# A minibinder against the strands and loops of a DUF3892 protein

The surface covered by this 87-residue minibinder was a patch of β-strands and neighboring loops on a DUF3892 domain-containing protein from Bacillaceae. It presented aromatic rings among polar and positively charged side chains.

Target sequence: MDKDEIISVHRNHSGDIISFRTSQGRFISYRKALLEAQNEQISGVNLIESDEGQPLFNHEEFDELPSFY

Starting binder: SNIKKEILATINELEAELKAEGKYSRSKRRMKRAVEKAVKAESSSLMQQATEALLKQAKKEKSVRIKKIFDRAFEKMLELLDILDAQ

Structure prediction before any mutation:
Amino acid sequence: MDKDEIISVHRNHSGDIISFRTSQGRFISYRKALLEAQNEQISGVNLIESDEGQPLFNHEEFDELPSFY
Amino acid sequence: SNIKKEILATINELEAELKAEGKYSRSKRRMKRAVEKAVKAESSSLMQQATEALLKQAKKEKSVRIKKIFDRAFEKMLELLDILDAQ
Repeated sequence: MDKDEIISVHRNHSGDIISFRTSQGRFISYRKALLEAQNEQISGVNLIESDEGQPLFNHEEFDELPSFY
Repeated sequence: SNIKKEILATINELEAELKAEGKYSRSKRRMKRAVEKAVKAESSSLMQQATEALLKQAKKEKSVRIKKIFDRAFEKMLELLDILDAQ
């Protein structure tokens, strides 16, 4: 319940997600969010594996989130 | 580090451009001071507060040119946050 969650996103002009805001009020980069998800420090996200075995978000999970900037 | 200098240079550029258009207000000055304080202290908590202050001012800006300067400042501030969190 008190675990941090991604609640909003910032996208560049191409639509790529580059950063997030969390429910605890933090602004974190995409890279930082991946690390925290791998360490189970943020909830409500699913990691998937690329063809090369690298962790990624399923970006469709963020389609309904508002932009914070 | 170079990123601290880059943030300060970008915020100075932002101040100059806002002054040139007569848009540099007390709230903008408070935002700049928050950024300077956070960068000097190298504090993740102060950097998060300064980032919020920056974005509040950026949302008010209608000029595409000035908004791009805000965008650059935000991106550099995120970079510093990554560095501070890695320590």

The binder's third helix lay across target Phe27 and reached toward Phe68 and Tyr69 at the target's C terminus. Its fourth helix ran from target Tyr69 past His10 to Ser29 and Lys32. All structures and outcomes here were computed from predictions of the interface, and none was measured. Each variant was made from the best design so far, called the reference, and compared with it. Replacements always refer to the binder.

## Helix 4 and the target's serines

Asp82Glu was computed to be strongly unfavorable. The aspartate had hydrogen-bonded to target Ser29, in a loop, and with glutamate the binder could not be placed reliably. Since the charge was unchanged, the extra methylene was the likely difficulty.

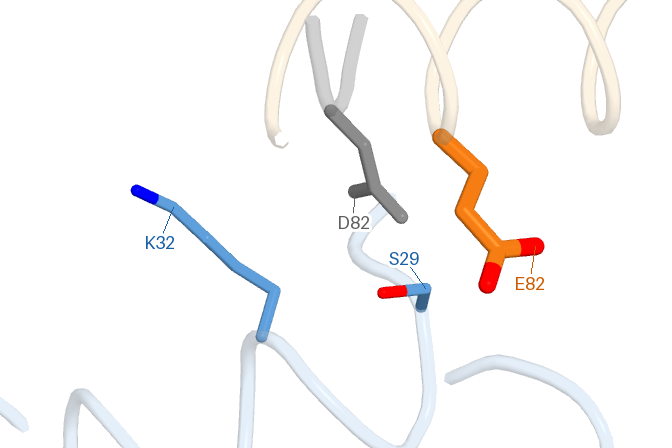
Asp82Glu is shown with the old side chain in gray, the new one in orange, and target Ser29 and Lys32 in blue. In every panel, a dashed line is a polar contact in that particular model; the discussion ignores those that don't recur across predictions.

Phe74His was computed to be favorable and became the reference. Phenylalanine had rested against target His10 and Phe68, whereas histidine lay against the strand residues Ile18 and Ser19 and hydrogen-bonded to the serine. A compact polar ring apparently suited that hydroxyl. Elsewhere, helix 4 gained contacts with target Asn12, His13 and the Tyr69 backbone, while binder Leu55 and Ala58 lost theirs with the target's C terminus.

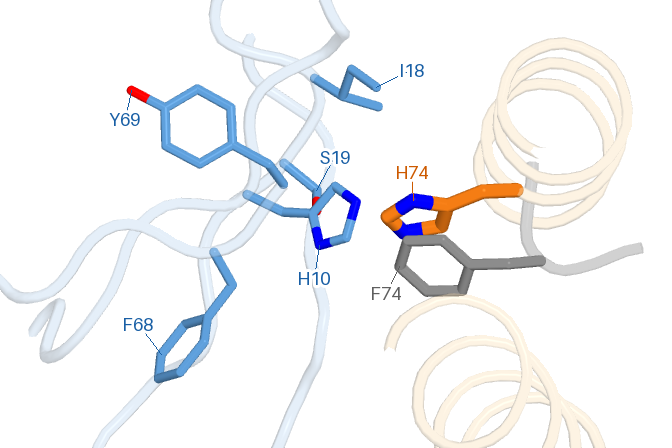
Phe74His is shown with target His10, Ile18, Ser19, Phe68 and Tyr69.

At the same position, His74Tyr was computed to be unfavorable. Tyrosine still hydrogen-bonded to target Ser19, but traded Ile18 for His10 and Phe68, and the surrounding contacts reverted to the starting pattern. This suggested that the advantage of histidine involved its smaller ring as well as its hydrogen bond.

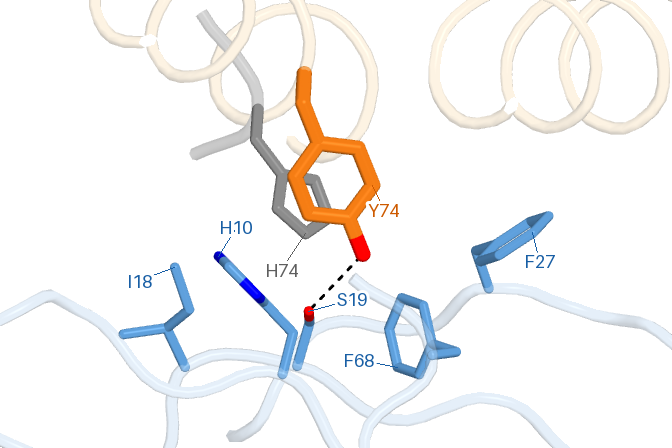
His74Tyr appears among target His10, Ile18, Ser19, Phe27 and Phe68.

## Both helices around target Phe27

On helix 3, Leu55Val was computed to be neutral and was not kept. Leucine had touched target His10 and Phe27, and valine touched Phe27 and Phe68. The shorter hydrophobic side chain seemed to serve equally well among these rings.

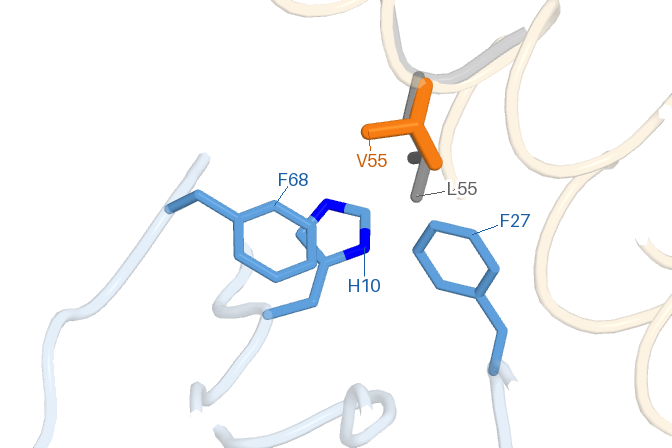
Leu55Val is shown beside target His10, Phe27 and Phe68.

The combination Glu52Met/Leu78Phe/Asp85Pro was computed to be strongly unfavorable, and gave no dependable arrangement of the complex. In the reference, Glu52 formed a salt bridge with target Arg21, Leu78 nestled among target Ile18, Ser19, Phe27, Ile28 and Ser29, and Asp85 touched target Lys32. Lost charge, added bulk or a proline disturbing helix 4 could each have contributed.

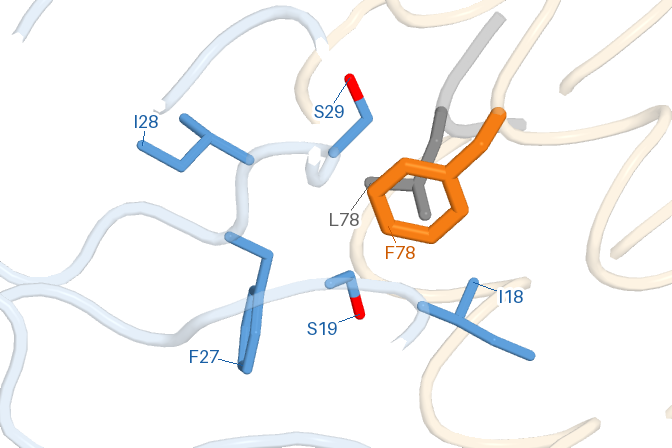
Leu78Phe is shown with target Ile18, Ser19, Phe27, Ile28 and Ser29.

Glu52Ile alone was computed to be highly unfavorable, leaving the binder's position uncertain. Glutamate had both paired with target Arg21 and leaned on Phe27. A nonpolar, β-branched residue was probably a poor substitute for a flexible chain with a polar tip.

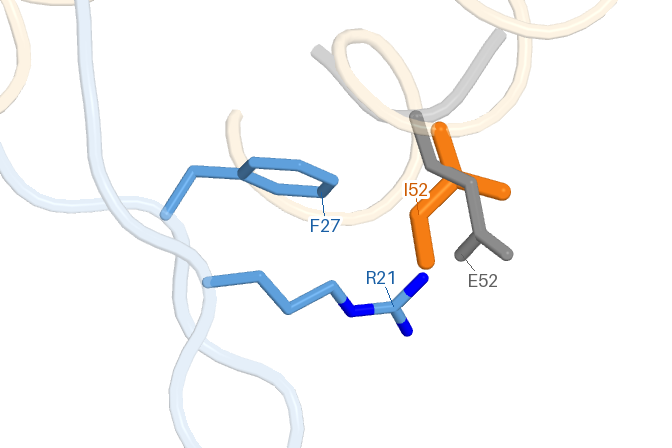
Glu52Ile appears beside target Arg21 and Phe27.

Back on helix 4, Asp82Leu was computed to be strongly unfavorable. Leucine reached target Lys32 but could not hydrogen-bond to Ser29, and the new packing apparently did not make up for that loss.

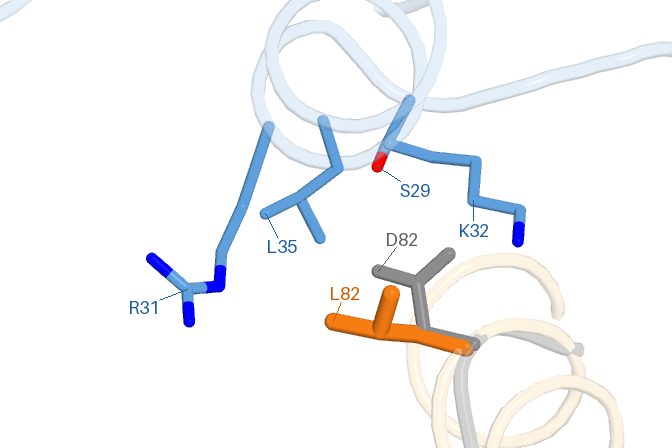
Asp82Leu is shown with target Ser29, Arg31, Lys32 and Leu35.

For Leu55Trp/Lys67Val/His74Ser, the computed effect was very unfavorable, with no trustworthy placement of the binder. The replacements put a bulky ring where leucine had met target His10 and Phe27, removed the lysine that bonded to the target Tyr69 backbone, and took away the ring against target Ile18 and Ser19. Their individual effects could not be separated.

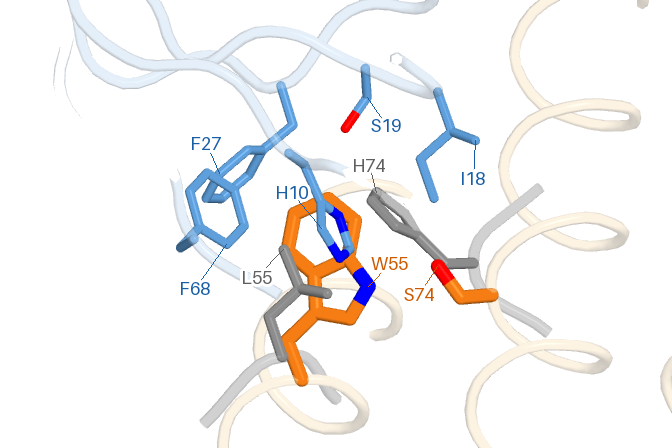
Leu55Trp and His74Ser are shown with target His10, Ile18, Ser19, Phe27 and Phe68.

Glu75Asp/Leu78Tyr/Asp82Glu was computed to be strongly unfavorable, and its docking was unresolved. Glu75 had only grazed target Ile18, while Leu78 had sat closely against the strands and Asp82 had bonded to target Ser29. Asp82Glu had already been damaging alone in the starting design, so this variant said little about tyrosine at 78.

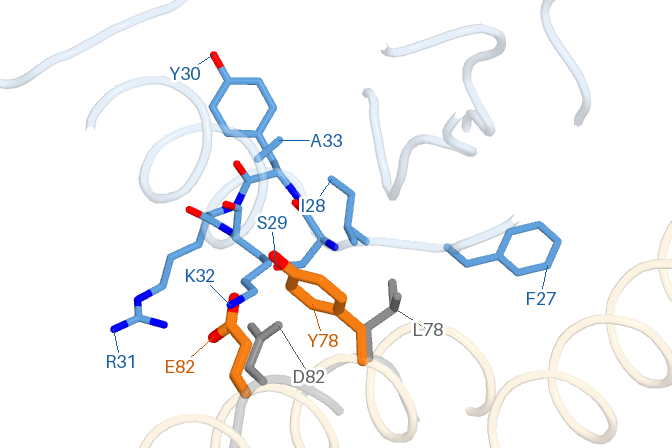
Leu78Tyr and Asp82Glu, laid onto the earlier design's pose, are shown with target Phe27 through Ala33.

His74Leu was computed to be unfavorable by a wide margin, and no reliable complex emerged. Leucine offered neither a flat ring nor a hydrogen-bonding partner for target Ser19, so hydrophobicity alone seemed insufficient here.

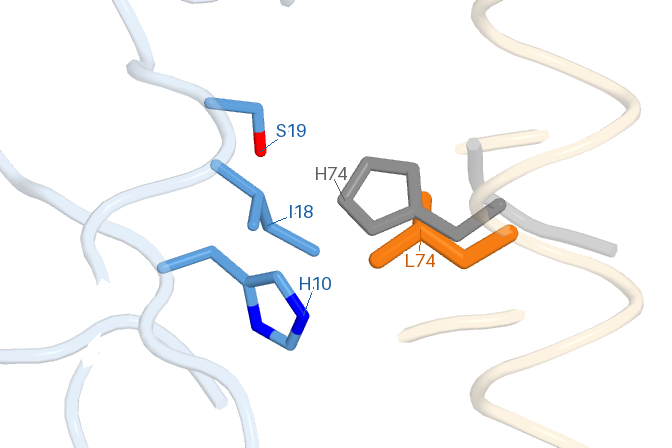
His74Leu appears beside target His10, Ile18 and Ser19.

The computed effect of Leu55Ala was neutral, leaving the reference unchanged. Alanine gave up target His10 but still touched Phe27, which binder His74 now also reached, while binder Asp71 lost target Asn12. Position 55 appeared to need little bulk.

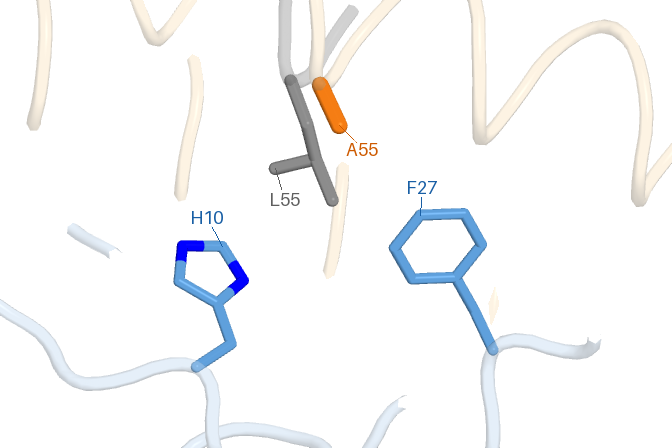
Leu55Ala is shown with target His10 and Phe27.

Gln48Glu/Thr51Tyr/Glu75Ile was computed to be unfavorable. Residue 48 kept its contact with target Arg26 and its hydrogen bond to the Phe27 backbone, and residue 75 still only brushed target Ile18. Tyr51 retained the threonine's contact with target Phe27 and added hydrogen bonds to His10 and Ser19, but binder His74 lost its own Ser19 bond and its Ile18 contact. The tyrosine may have competed with the histidine, although it was not tested alone.

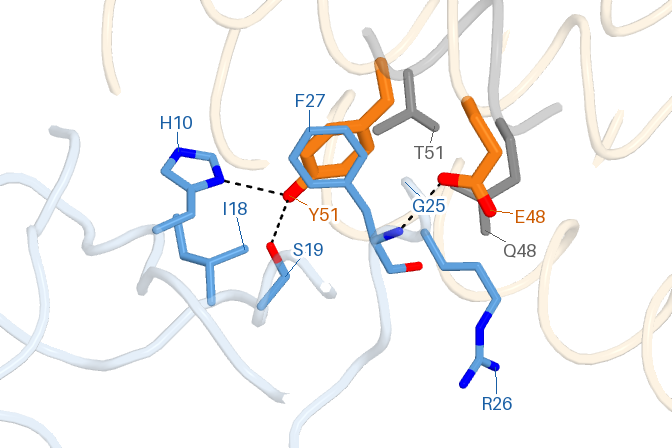
Gln48Glu and Thr51Tyr are shown with target His10, Ile18, Ser19, Gly25, Arg26 and Phe27.

## The two ends of helix 4

Val64Leu was computed to be favorable and was carried forward alongside His74. Both side chains lay against target His13, in a loop, and binder Asp71 lost its contact with target Asn12, so the contacts did not explain the gain. Leucine's longer reach or greater helix propensity may have helped.

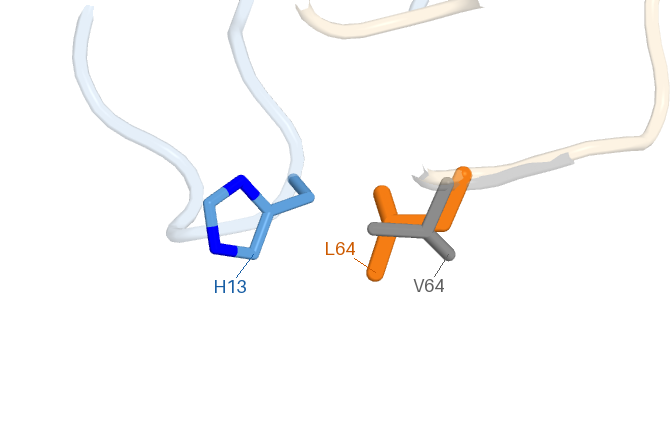
Val64Leu appears next to target His13.

On this new reference, Asp82Glu was again computed to be strongly unfavorable. This time glutamate kept the hydrogen bond to target Ser29 and touched Lys32, which binder Asp85 no longer contacted. The bond alone was evidently not enough, and the shorter aspartate probably made it with better geometry.

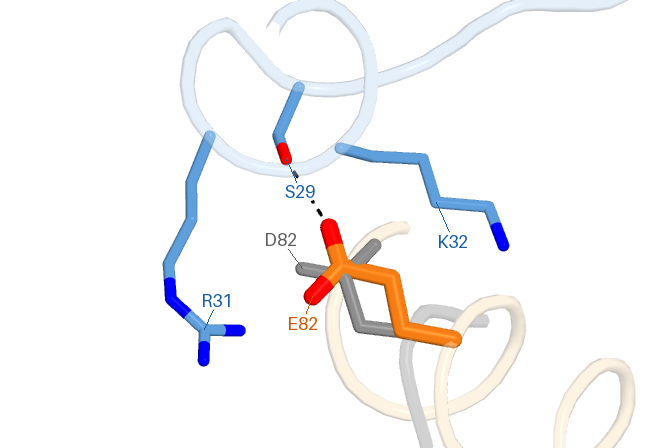
Asp82Glu is shown with target Ser29, Arg31 and Lys32.

## Helix 3, from target Tyr69 to Arg21

Thr51Leu/Leu55Val/Ala58Lys was computed to be favorable, and all three replacements entered the reference. Leu51 stayed on target Phe27 with a more hydrophobic side chain. Val55 met target His10 and Phe27, where leucine had by then touched only Phe27. Lys58 reached target Tyr69, with which alanine had no lasting contact in the reference. Binder Gln48 and Asp71 also gained packing against target Phe27 and Asn12, respectively. Better coverage of the target's rings was a plausible explanation, but no single replacement could be credited.

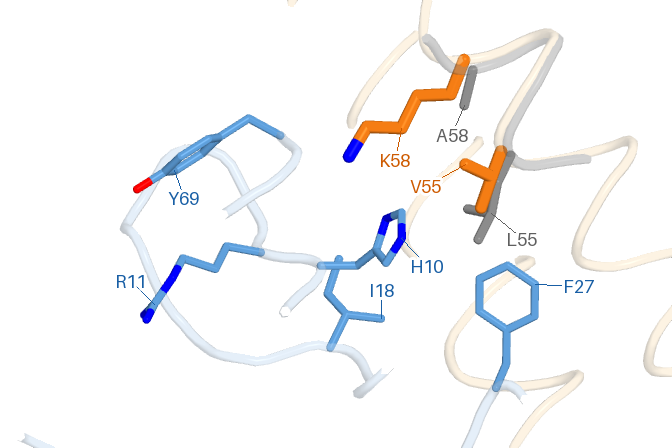
Leu55Val and Ala58Lys are shown with target His10, Arg11, Ile18, Phe27 and Tyr69.

Gln48Arg/Glu52Gln/Leu81Met was computed to be highly unfavorable. Arg48 lost the hydrogen bond to the target Phe27 backbone and merely skimmed Gln24, Gly25 and Arg26, perhaps repelled by the last. Gln52 touched target Phe27 but lost the Arg21 salt bridge, and residue 81 on helix 4 remained marginal to Phe27. A new salt bridge from binder Asp85 to target Lys32 apparently did not compensate.

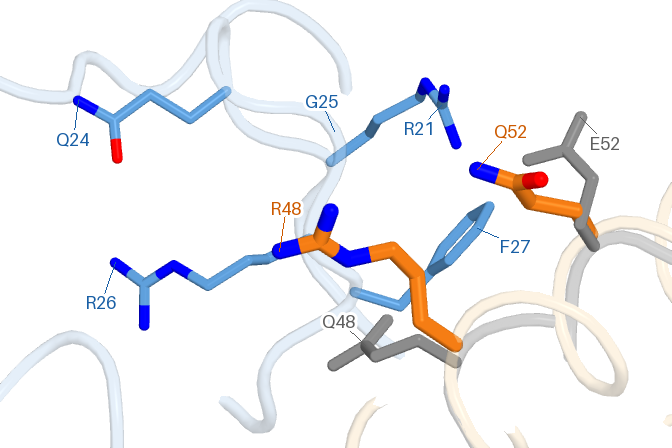
Gln48Arg and Glu52Gln appear with target Arg21, Gln24, Gly25, Arg26 and Phe27.

Glu52Lys/Leu64Ile/Lys68Thr was computed to be neutral and was not adopted. Lys52 replaced the salt bridge with a like charge near target Arg21, but lay against Phe27, as binder His74 now did. Ile64 maintained the contact with target His13, while Thr68 largely gave it up. The salt bridge was therefore dispensable in this combination, possibly because lysine's long aliphatic chain offered packing in exchange.

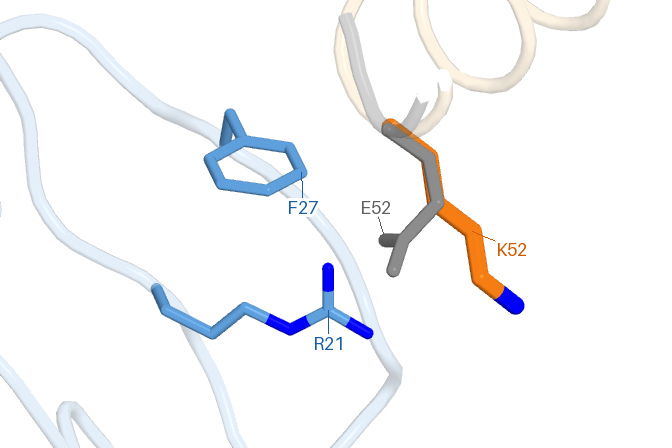
Glu52Lys is shown beside target Arg21 and Phe27.

## The whole interface

The best design overall carried Thr51Leu/Leu55Val/Ala58Lys/Val64Leu/Phe74His. It was computed to be far more favorable than the start, and its interface was predicted with confidence.

Final binder: SNIKKEILATINELEAELKAEGKYSRSKRRMKRAVEKAVKAESSSLMQQALEALVKQKKKEKSLRIKKIFDRAHEKMLELLDILDAQ

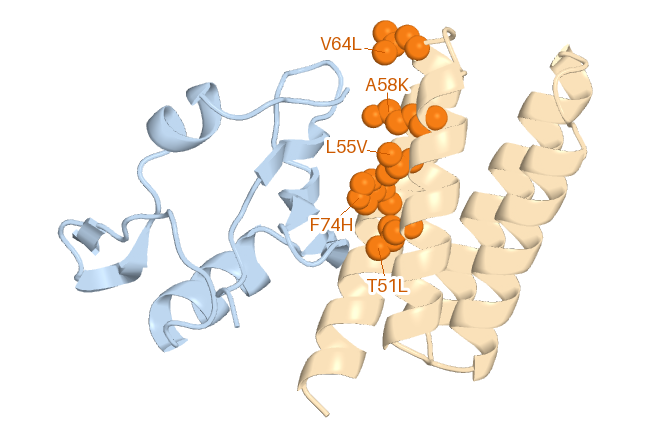
The whole final complex is shown with the target in pale blue, the binder in pale orange, and side chains that differ from the start as orange spheres.

On helix 4, the predictions favored histidine at 74 against target Ile18 and Ser19, a short aspartate at 82 for target Ser29, and leucine at 64 beside target His13. Leu78 packed broadly across the strands and Lys67 bonded to the target Tyr69 backbone, though neither was replaced alone. On helix 3, they favored Gln48 bonding to the target Phe27 backbone, with Leu51, Val55 and Lys58 together covering target Phe27, His10 and Tyr69. Position 55 tolerated small nonpolar residues, and position 52 seemed to suit a long side chain with a charged tip.

The predictions argued against leucine or larger rings at 74, glutamate or leucine at 82, and isoleucine at 52. With less certainty, because they appeared only in combinations, they also disfavored arginine at 48, bulky aromatics at 51, 55 and 78, and proline at 85.